Shaping an antibody Fv against TatB

The target is the bacterial preprotein translocase subunit TatB, or possibly one domain of it.

Target sequence: MDSSVVDTRGLSCPQPVIKTINEIKKGEKKEITVLVDSDTARENISRALDAQGWKVLDVQPEDSGYKIKIGKK

The site comprises a loop from R9 to P14, a helical stretch carrying Q15, V17, I18, K19, I21 and K25, and a further helical patch at N44, R47 and A48. The binder is an antibody Fv.

Starting design: VH: QVQLVQSGAEVVKPGASVKVSCKASGYTITDYAMHWVRQAPGQGLEWIGSILAEYGIINYAQKFQGRATLTVDTSISTAYMELSRLRSDDTAVYYCTRVDYERTYSMDVWGKGTTVTVSS VL: DIVMTQTPLSLSVTPGQPASISCKSSQSVLDSDGNNLLSWYLQKPGQSPQSLIYKASNRASGVPDRFSGSGSGTDFTLKISRVEAEDVGVYYCGQIMGFPHTFGSGTKVEIK

Predicted starting complex, target first:
Amino acid sequence: MDSSVVDTRGLSCPQPVIKTINEIKKGEKKEITVLVDSDTARENISRALDAQGWKVLDVQPEDSGYKIKIGKK
Amino acid sequence: QVQLVQSGAEVVKPGASVKVSCKASGYTITDYAMHWVRQAPGQGLEWIGSILAEYGIINYAQKFQGRATLTVDTSISTAYMELSRLRSDDTAVYYCTRVDYERTYSMDVWGKGTTVTVSS
Amino acid sequence: DIVMTQTPLSLSVTPGQPASISCKSSQSVLDSDGNNLLSWYLQKPGQSPQSLIYKASNRASGVPDRFSGSGSGTDFTLKISRVEAEDVGVYYCGQIMGFPHTFGSGTKVEIK
Repeated sequence: MDSSVVDTRGLSCPQPVIKTINEIKKGEKKEITVLVDSDTARENISRALDAQGWKVLDVQPEDSGYKIKIGKK
Repeated sequence: QVQLVQSGAEVVKPGASVKVSCKASGYTITDYAMHWVRQAPGQGLEWIGSILAEYGIINYAQKFQGRATLTVDTSISTAYMELSRLRSDDTAVYYCTRVDYERTYSMDVWGKGTTVTVSS
Repeated sequence: DIVMTQTPLSLSVTPGQPASISCKSSQSVLDSDGNNLLSWYLQKPGQSPQSLIYKASNRASGVPDRFSGSGSGTDFTLKISRVEAEDVGVYYCGQIMGFPHTFGSGTKVEIK
């Protein structure tokens, strides 16, 4: 299975970024779906991905937040 | 041994700014978020904000937004908290504390505090 | 804000007797991974706070086993099975689940 879901909703910053980066560092997935509940969390994750060699593949509104797909560049 | 060493006590006038330092040793300062918490005389703990320097992520409690500035100088392993437009009710002990977001999810190391007194 | 309500606000305890401190949060501090992001801190007279319990029930390094934490979600308890003189100070619960991070008002523990 080359994808996983990281649910960061309800968590205070910087936890959404930290959880996302930790999933990337496991090295087990080619694509990760991240659930966030704020524009700030989405922006922070996007910024942190560049240093990891990853990028945002897709952003979908979901409930009061976003469902973000990320993958390797 | 992990330590956070804070700068000395400050006496400042209302309207001025203060900058408190917090030198980290025994770990790499960018590996953890640095948080700032204050305690007014005879009162409880109040969270000010946090900085995760590796990713440039900085957050402030709404009460301090626009007055507090958190920075990290990684070359000397030192975090800073600056508070501007000081008022008498900013008199407090200011603590830096390290938060572990991987194992304990807690403020696991605390500085000894810096007393800031705002006096006219 | 997540409001943390500690009770009692003070305790006067005979040495060797148990003590119990309650912390209730206005919202759940249980994250999606099943971790309660609730900690207990002790501030001894003249000192900075120090970690006692993390993730509701785990003792921090060097903390004696007479300290125990329990609870989940919104209701948490710190117990000291036999209070000693060195346990005097103010106990705070704190949460890092929500923004901003918040603390209880503290429980002062004294020896009578």

Numbering is sequential along each chain. Binder residues are labelled heavy-chain or light-chain, and unlabelled residues belong to the target. All structures here are modelled, so read every binding effect as a prediction.

The first variant is heavy-chain I57L + light-chain M97R. The CDR-H2 isoleucine rests on P14, V17 and N44, while the CDR-L3 methionine lies against G10 and L11 and hydrogen-bonds to S12, backbone to backbone. The pair is predicted to leave binding about where it was. Both replacements keep those contacts, and the arginine adds a hydrogen bond to the G10 backbone, without evident benefit.

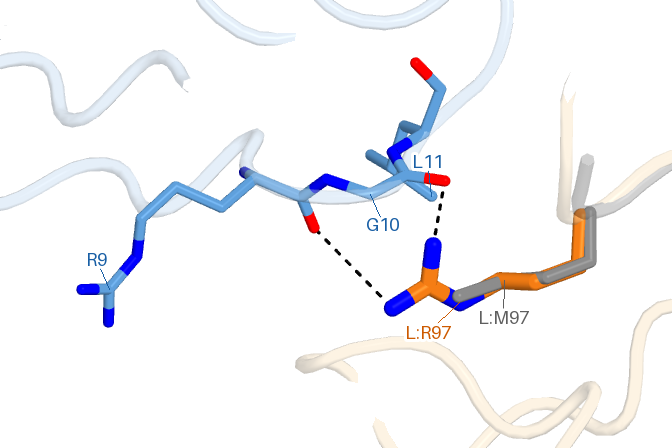
Light-chain M97R beside target R9, G10 and L11, with the old side chain gray, the new one orange and the target's residues blue. These views use one predicted model apiece and draw its polar contacts as dashes; the text counts only contacts that most of the models share.

Next comes light-chain D31I + I96Y. The CDR-L1 aspartate grazes L11 and K19, and the CDR-L3 isoleucine makes backbone hydrogen bonds with S12 and Q15. With these swaps, the modelled interaction is about as strong as before. The pose shifts and both new residues only brush the target loop, but heavy-chain Y101 and Y105 gain hydrogen bonds to Q15, perhaps offsetting the losses.

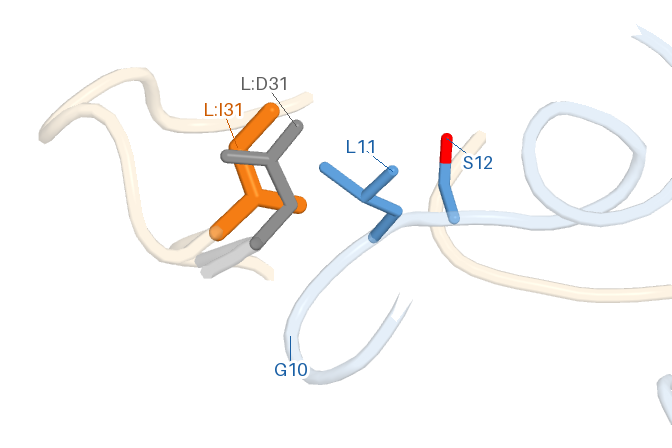
Light-chain D31I near target G10, L11 and S12, with the old binder laid onto the new pose.

In heavy-chain L52P + Y101T, the CDR-H2 leucine starts against P14 and I18, and the CDR-H3 tyrosine against P14, Q15 and I18. Swap both in and the binder is expected to end up weaker. No reliable pose emerges. Proline may distort CDR-H2, though either swap could be responsible.

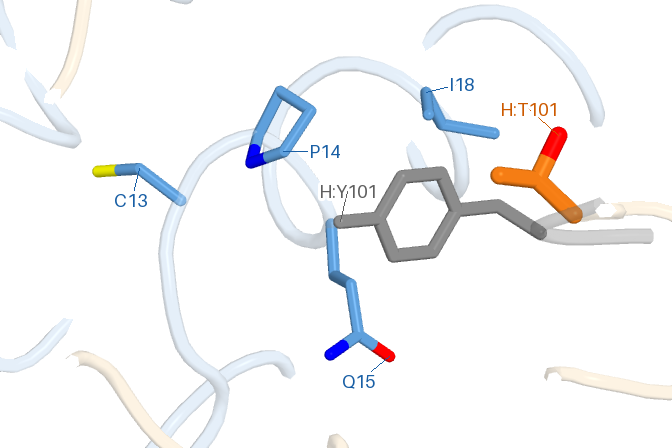
Heavy-chain Y101T near target C13, P14, Q15 and I18, with the variant laid onto the earlier pose.

Heavy-chain E102L replaces a CDR-H3 glutamate that just reaches N22. If it were made, predicted binding would probably be unchanged. Leucine settles against N22, but a greasy side chain likely gains little from a polar amide.

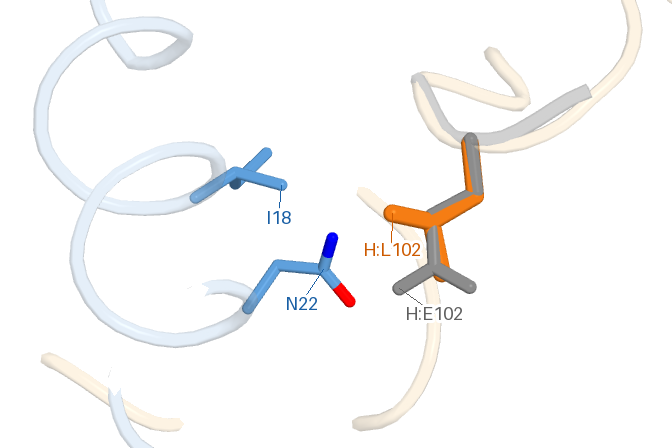
Heavy-chain E102L beside target I18 and N22.

Heavy-chain I29L alters a CDR-H1 residue with no lasting target contact. This variant should, by prediction, bind about as well as the starting design. Leucine also stays clear of the target, which probably explains why.

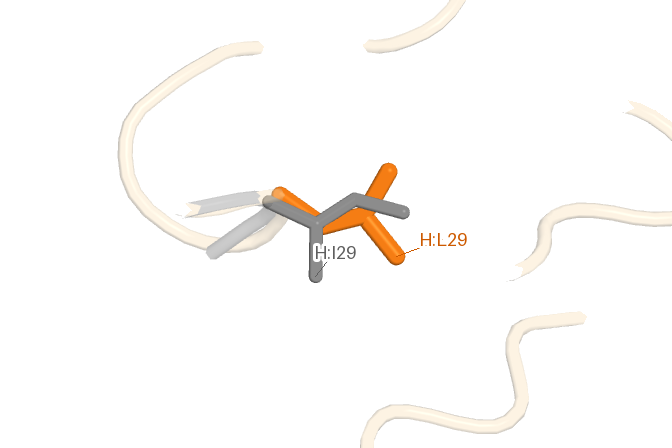
Heavy-chain I29L, with no target residue near enough to draw.

Heavy-chain Y55R + light-chain D31N changes a CDR-H2 tyrosine lying on V17, I21 and A48, and the aspartate near L11 and K19. The computed verdict is unfavorable. The model finds no dependable pose. Arginine may sit poorly on a hydrophobic patch near K25, but the other swap also removes a negative charge near K19.

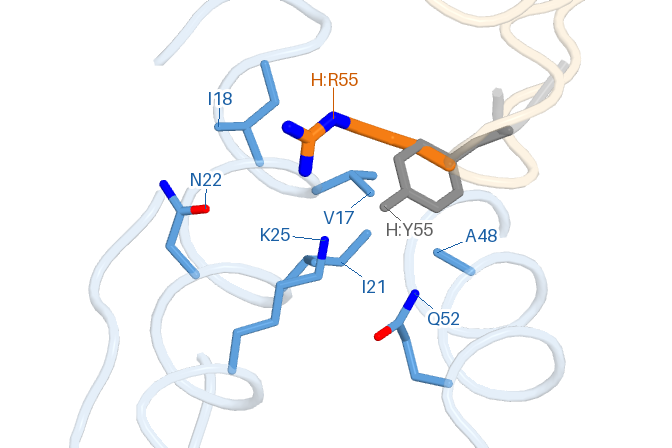
Heavy-chain Y55R among target V17, I18, I21, N22, K25, A48 and Q52.

Light-chain I96L acts alone on the residue whose backbone bonds to S12 and Q15. It is predicted to improve binding greatly. Leucine keeps only the S12 bond, and the pose shifts: heavy-chain Y55 reaches I18, heavy-chain Y101 makes a backbone hydrogen bond with Q15, and heavy-chain Y105 bonds to the S12 backbone. Moving the side-chain branch outward may let the whole Fv seat differently. This becomes the best design so far.

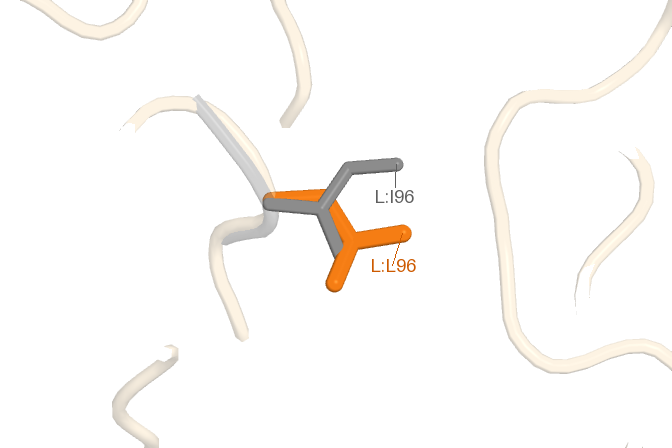
Light-chain I96L, with the old binder laid onto the new pose and no target residue near enough to draw.

Heavy-chain I57L now returns by itself, where isoleucine rests on V17. Due to this swap, the modelled interaction is undermined. Leucine adds contact with N44, but heavy-chain Y105 loses its hold on S12 and C13. The altered branching may nudge the fit, at a cost that depends on the surrounding residues.

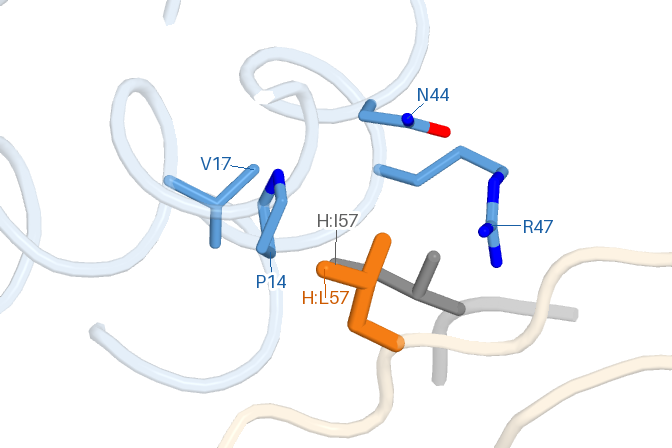
Heavy-chain I57L beside target P14, V17, N44 and R47.

Heavy-chain I57L + Y101D repeats that swap and also replaces the tyrosine that covers P14 and makes a backbone bond with Q15. Swap in the pair and predicted binding matches the best design so far. Aspartate keeps both contacts and reaches I18, while heavy-chain Y105 again lets go. Since the leucine alone did worse, aspartate seems to compensate, and the ring appears dispensable.

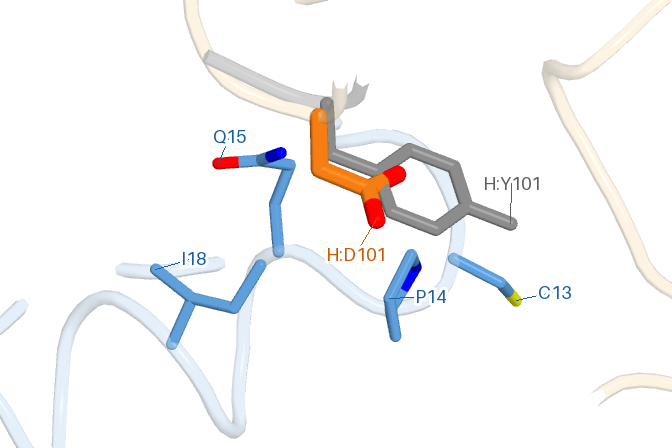
Heavy-chain Y101D beside target C13, P14, Q15 and I18.

Heavy-chain Y101D + Y105H couples that aspartate with a change to the CDR-H3 tyrosine that hydrogen-bonds to S12 and C13 and leans on Q15. If both were made, binding would be expected to improve. Aspartate holds P14 and Q15, histidine only skims Q15, and light-chain L96 and M97 lose their backbone bonds to S12. The contacts do not explain the gain. Both swaps carry forward.

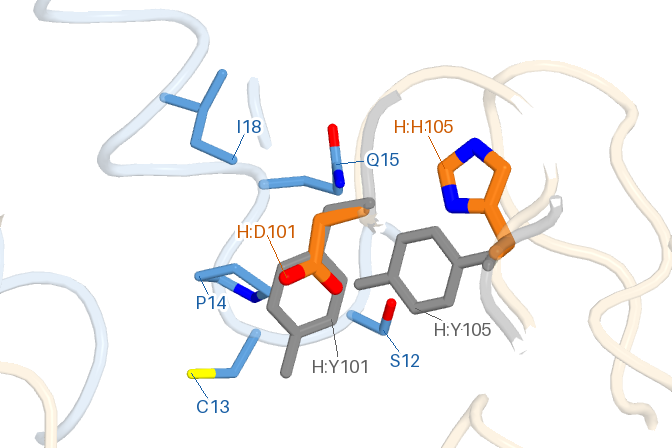
Heavy-chain Y101D + Y105H near target S12, C13, P14, Q15 and I18.

Heavy-chain D101Y + light-chain S32G restores the tyrosine at P14 and Q15, and trims a CDR-L1 serine that nestles against G10 and bonds to the R9 and G10 backbone. The variant is predicted to bind less tightly than the best design so far. Tyrosine adds contact with I18, but glycine retains only the backbone-to-backbone bond with G10. Losing the serine hydroxyl is a plausible cost, though the reversal may contribute.

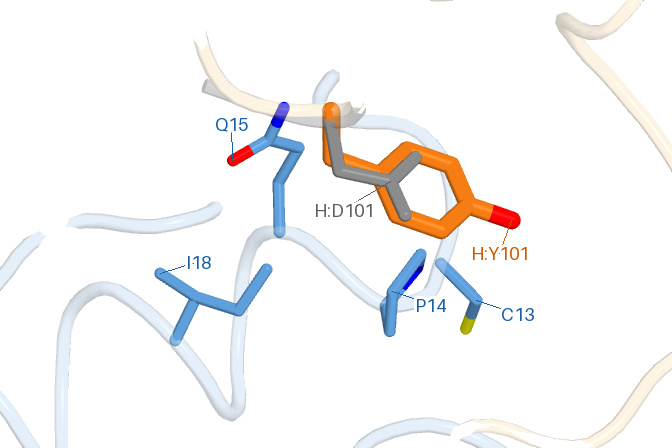
Heavy-chain D101Y beside target C13, P14, Q15 and I18.

Heavy-chain L52F + E54Q changes the leucine on P14 and a CDR-H2 glutamate at the fringe of K25. The computed call is favorable. Phenylalanine stays on P14, glutamine remains marginal, and heavy-chain I57 regains P14. Aromatic rings often stack well on proline, although neither swap is tested alone. Both join the best design so far.

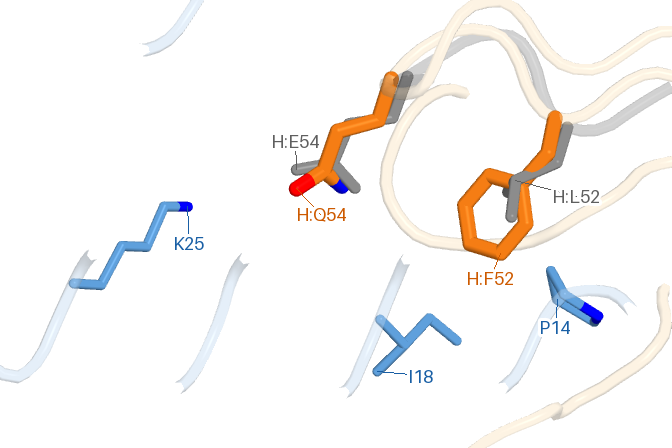
Heavy-chain L52F + E54Q near target P14, I18 and K25.

Light-chain F99Y adds a hydroxyl to the CDR-L3 ring that sits against C13. It is predicted to impair binding. Tyrosine still meets C13, but heavy-chain I57 loses N44 and light-chain S32 loses a bond to the G10 backbone. The hydroxyl may be hard to accommodate without disturbing the fit.

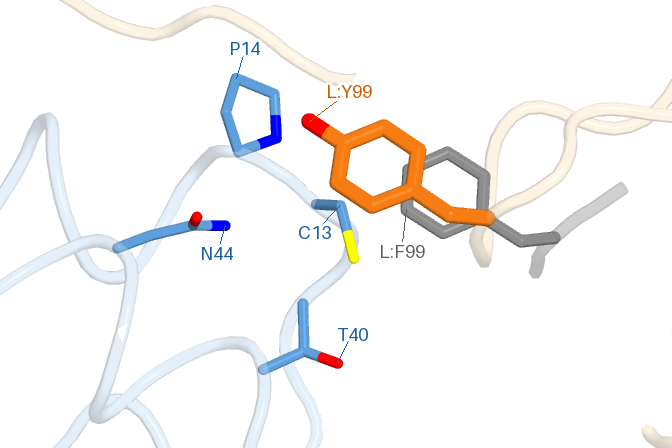
Light-chain F99Y near target C13, P14, T40 and N44.

Heavy-chain E102D shortens the glutamate, which now brushes I18. With this swap, the modelled interaction is essentially undisturbed. Aspartate makes no persistent contact, again suggesting a peripheral position.

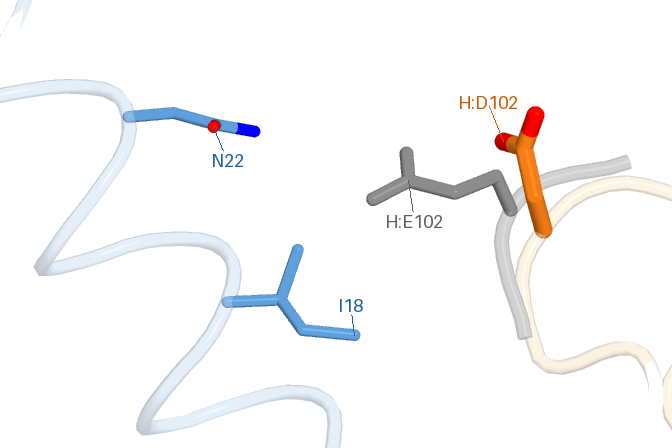
Heavy-chain E102D near target I18 and N22.

Heavy-chain Y55W enlarges the ring spanning V17, I18 and I21. Swap it in and the binder ends up weaker in the model. Tryptophan keeps V17 and I21 but loses I18, so its shape probably suits this helix face less well.

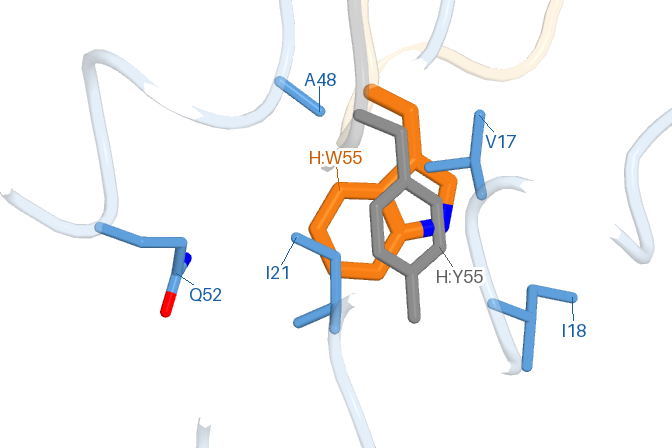
Heavy-chain Y55W among target V17, I18, I21, A48 and Q52.

Heavy-chain R103K + light-chain F99Y combines a CDR-H3 arginine that has no stable target contact with the phenylalanine on C13. If these swaps were made, predicted binding would probably be compromised. Lysine stays away too, and the same N44 and G10 contacts vanish as with the tyrosine alone, making it the likely cause.

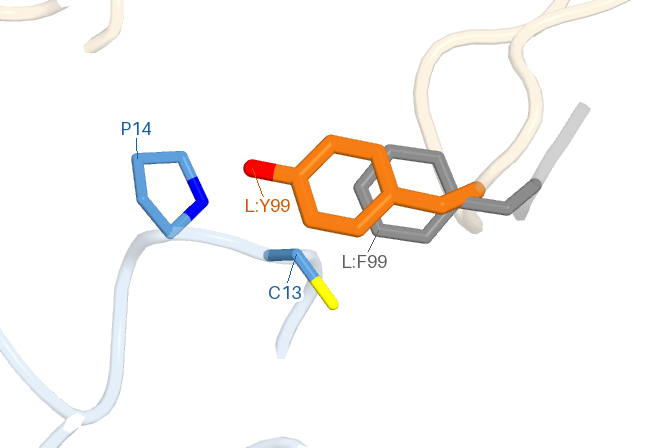
Light-chain F99Y beside target C13 and P14.

Heavy-chain Y55E + N59L replaces the tyrosine on V17, I18 and I21 and a CDR-H2 asparagine that skims C13. The variant is expected to bind about as well as the best design so far. Its pose is different, with glutamate on I18 and leucine on V17. The leucine may take over some hydrophobic coverage, so this says little about glutamate in the earlier pose.

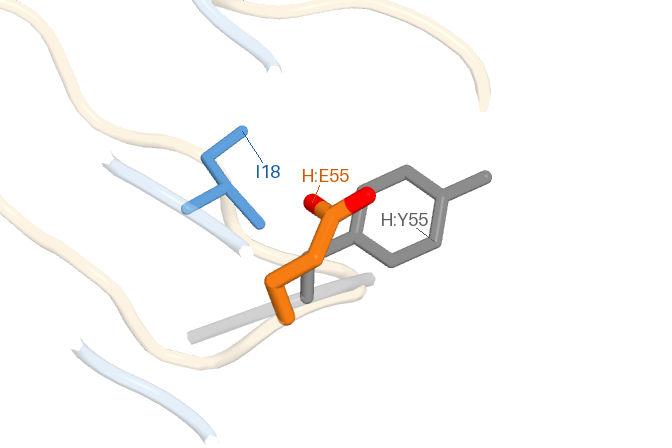
Heavy-chain Y55E near target I18, with the old binder laid onto the new pose.

Light-chain L37Y + L96G changes leucines in CDR-L1 and CDR-L3, each in glancing contact with S12. The computed verdict is strongly unfavorable, and no trustworthy pose is found. Tyrosine may crowd the target loop, or glycine may loosen CDR-L3; the effects cannot be separated.

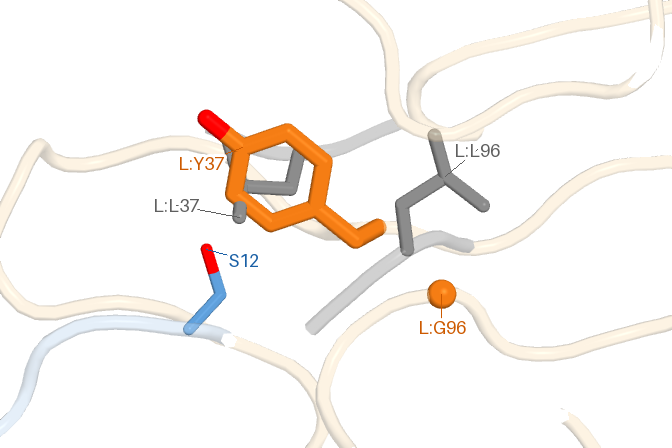
Light-chain L37Y + L96G beside target S12.

The best design overall carries heavy-chain L52F + E54Q + Y101D + Y105H and light-chain I96L. It is predicted to bind far better than the start, with a confidently modelled interface.

Final design: VH: QVQLVQSGAEVVKPGASVKVSCKASGYTITDYAMHWVRQAPGQGLEWIGSIFAQYGIINYAQKFQGRATLTVDTSISTAYMELSRLRSDDTAVYYCTRVDDERTHSMDVWGKGTTVTVSS VL: DIVMTQTPLSLSVTPGQPASISCKSSQSVLDSDGNNLLSWYLQKPGQSPQSLIYKASNRASGVPDRFSGSGSGTDFTLKISRVEAEDVGVYYCGQLMGFPHTFGSGTKVEIK

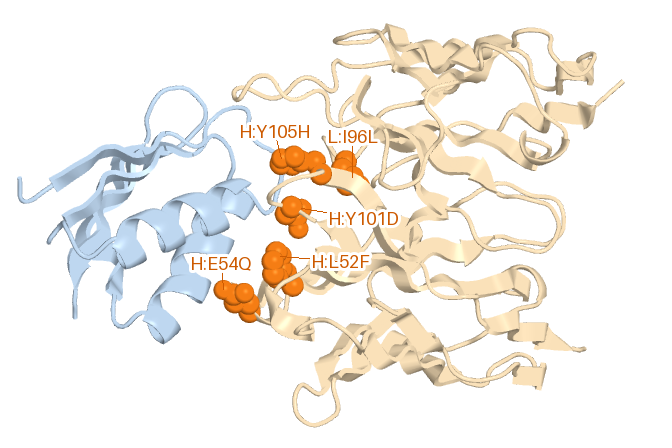
The final complex, target pale blue and binder pale orange, with side chains that differ from the start as orange spheres.

What does this target want? The predictions favor hydrophobic cover for P14 and the neighbouring helix: phenylalanine at heavy-chain 52, tyrosine at heavy-chain 55 across V17, I18 and I21, and isoleucine at heavy-chain 57 against P14, V17 and N44. Heavy-chain 101 meets P14 and makes a backbone bond with Q15, and aspartate serves there, favored together with histidine at heavy-chain 105.

Along the target loop, the predictions favor light-chain S32 bonding to the R9 and G10 backbone, light-chain D31 and D33 against L11, with the latter forming a salt bridge to K19, and light-chain F99 on C13. Leucine at light-chain 96 gives the largest predicted gain despite little direct contact.

They argue against tyrosine at light-chain 99, tryptophan at heavy-chain 55 and leucine alone at heavy-chain 57. Heavy-chain L52P, Y101T and Y55R, and light-chain D31N, S32G, L37Y and L96G, appear only in unfavorable pairs, so they remain suspects. The swaps tried at heavy-chain 29 and 102 make little predicted difference.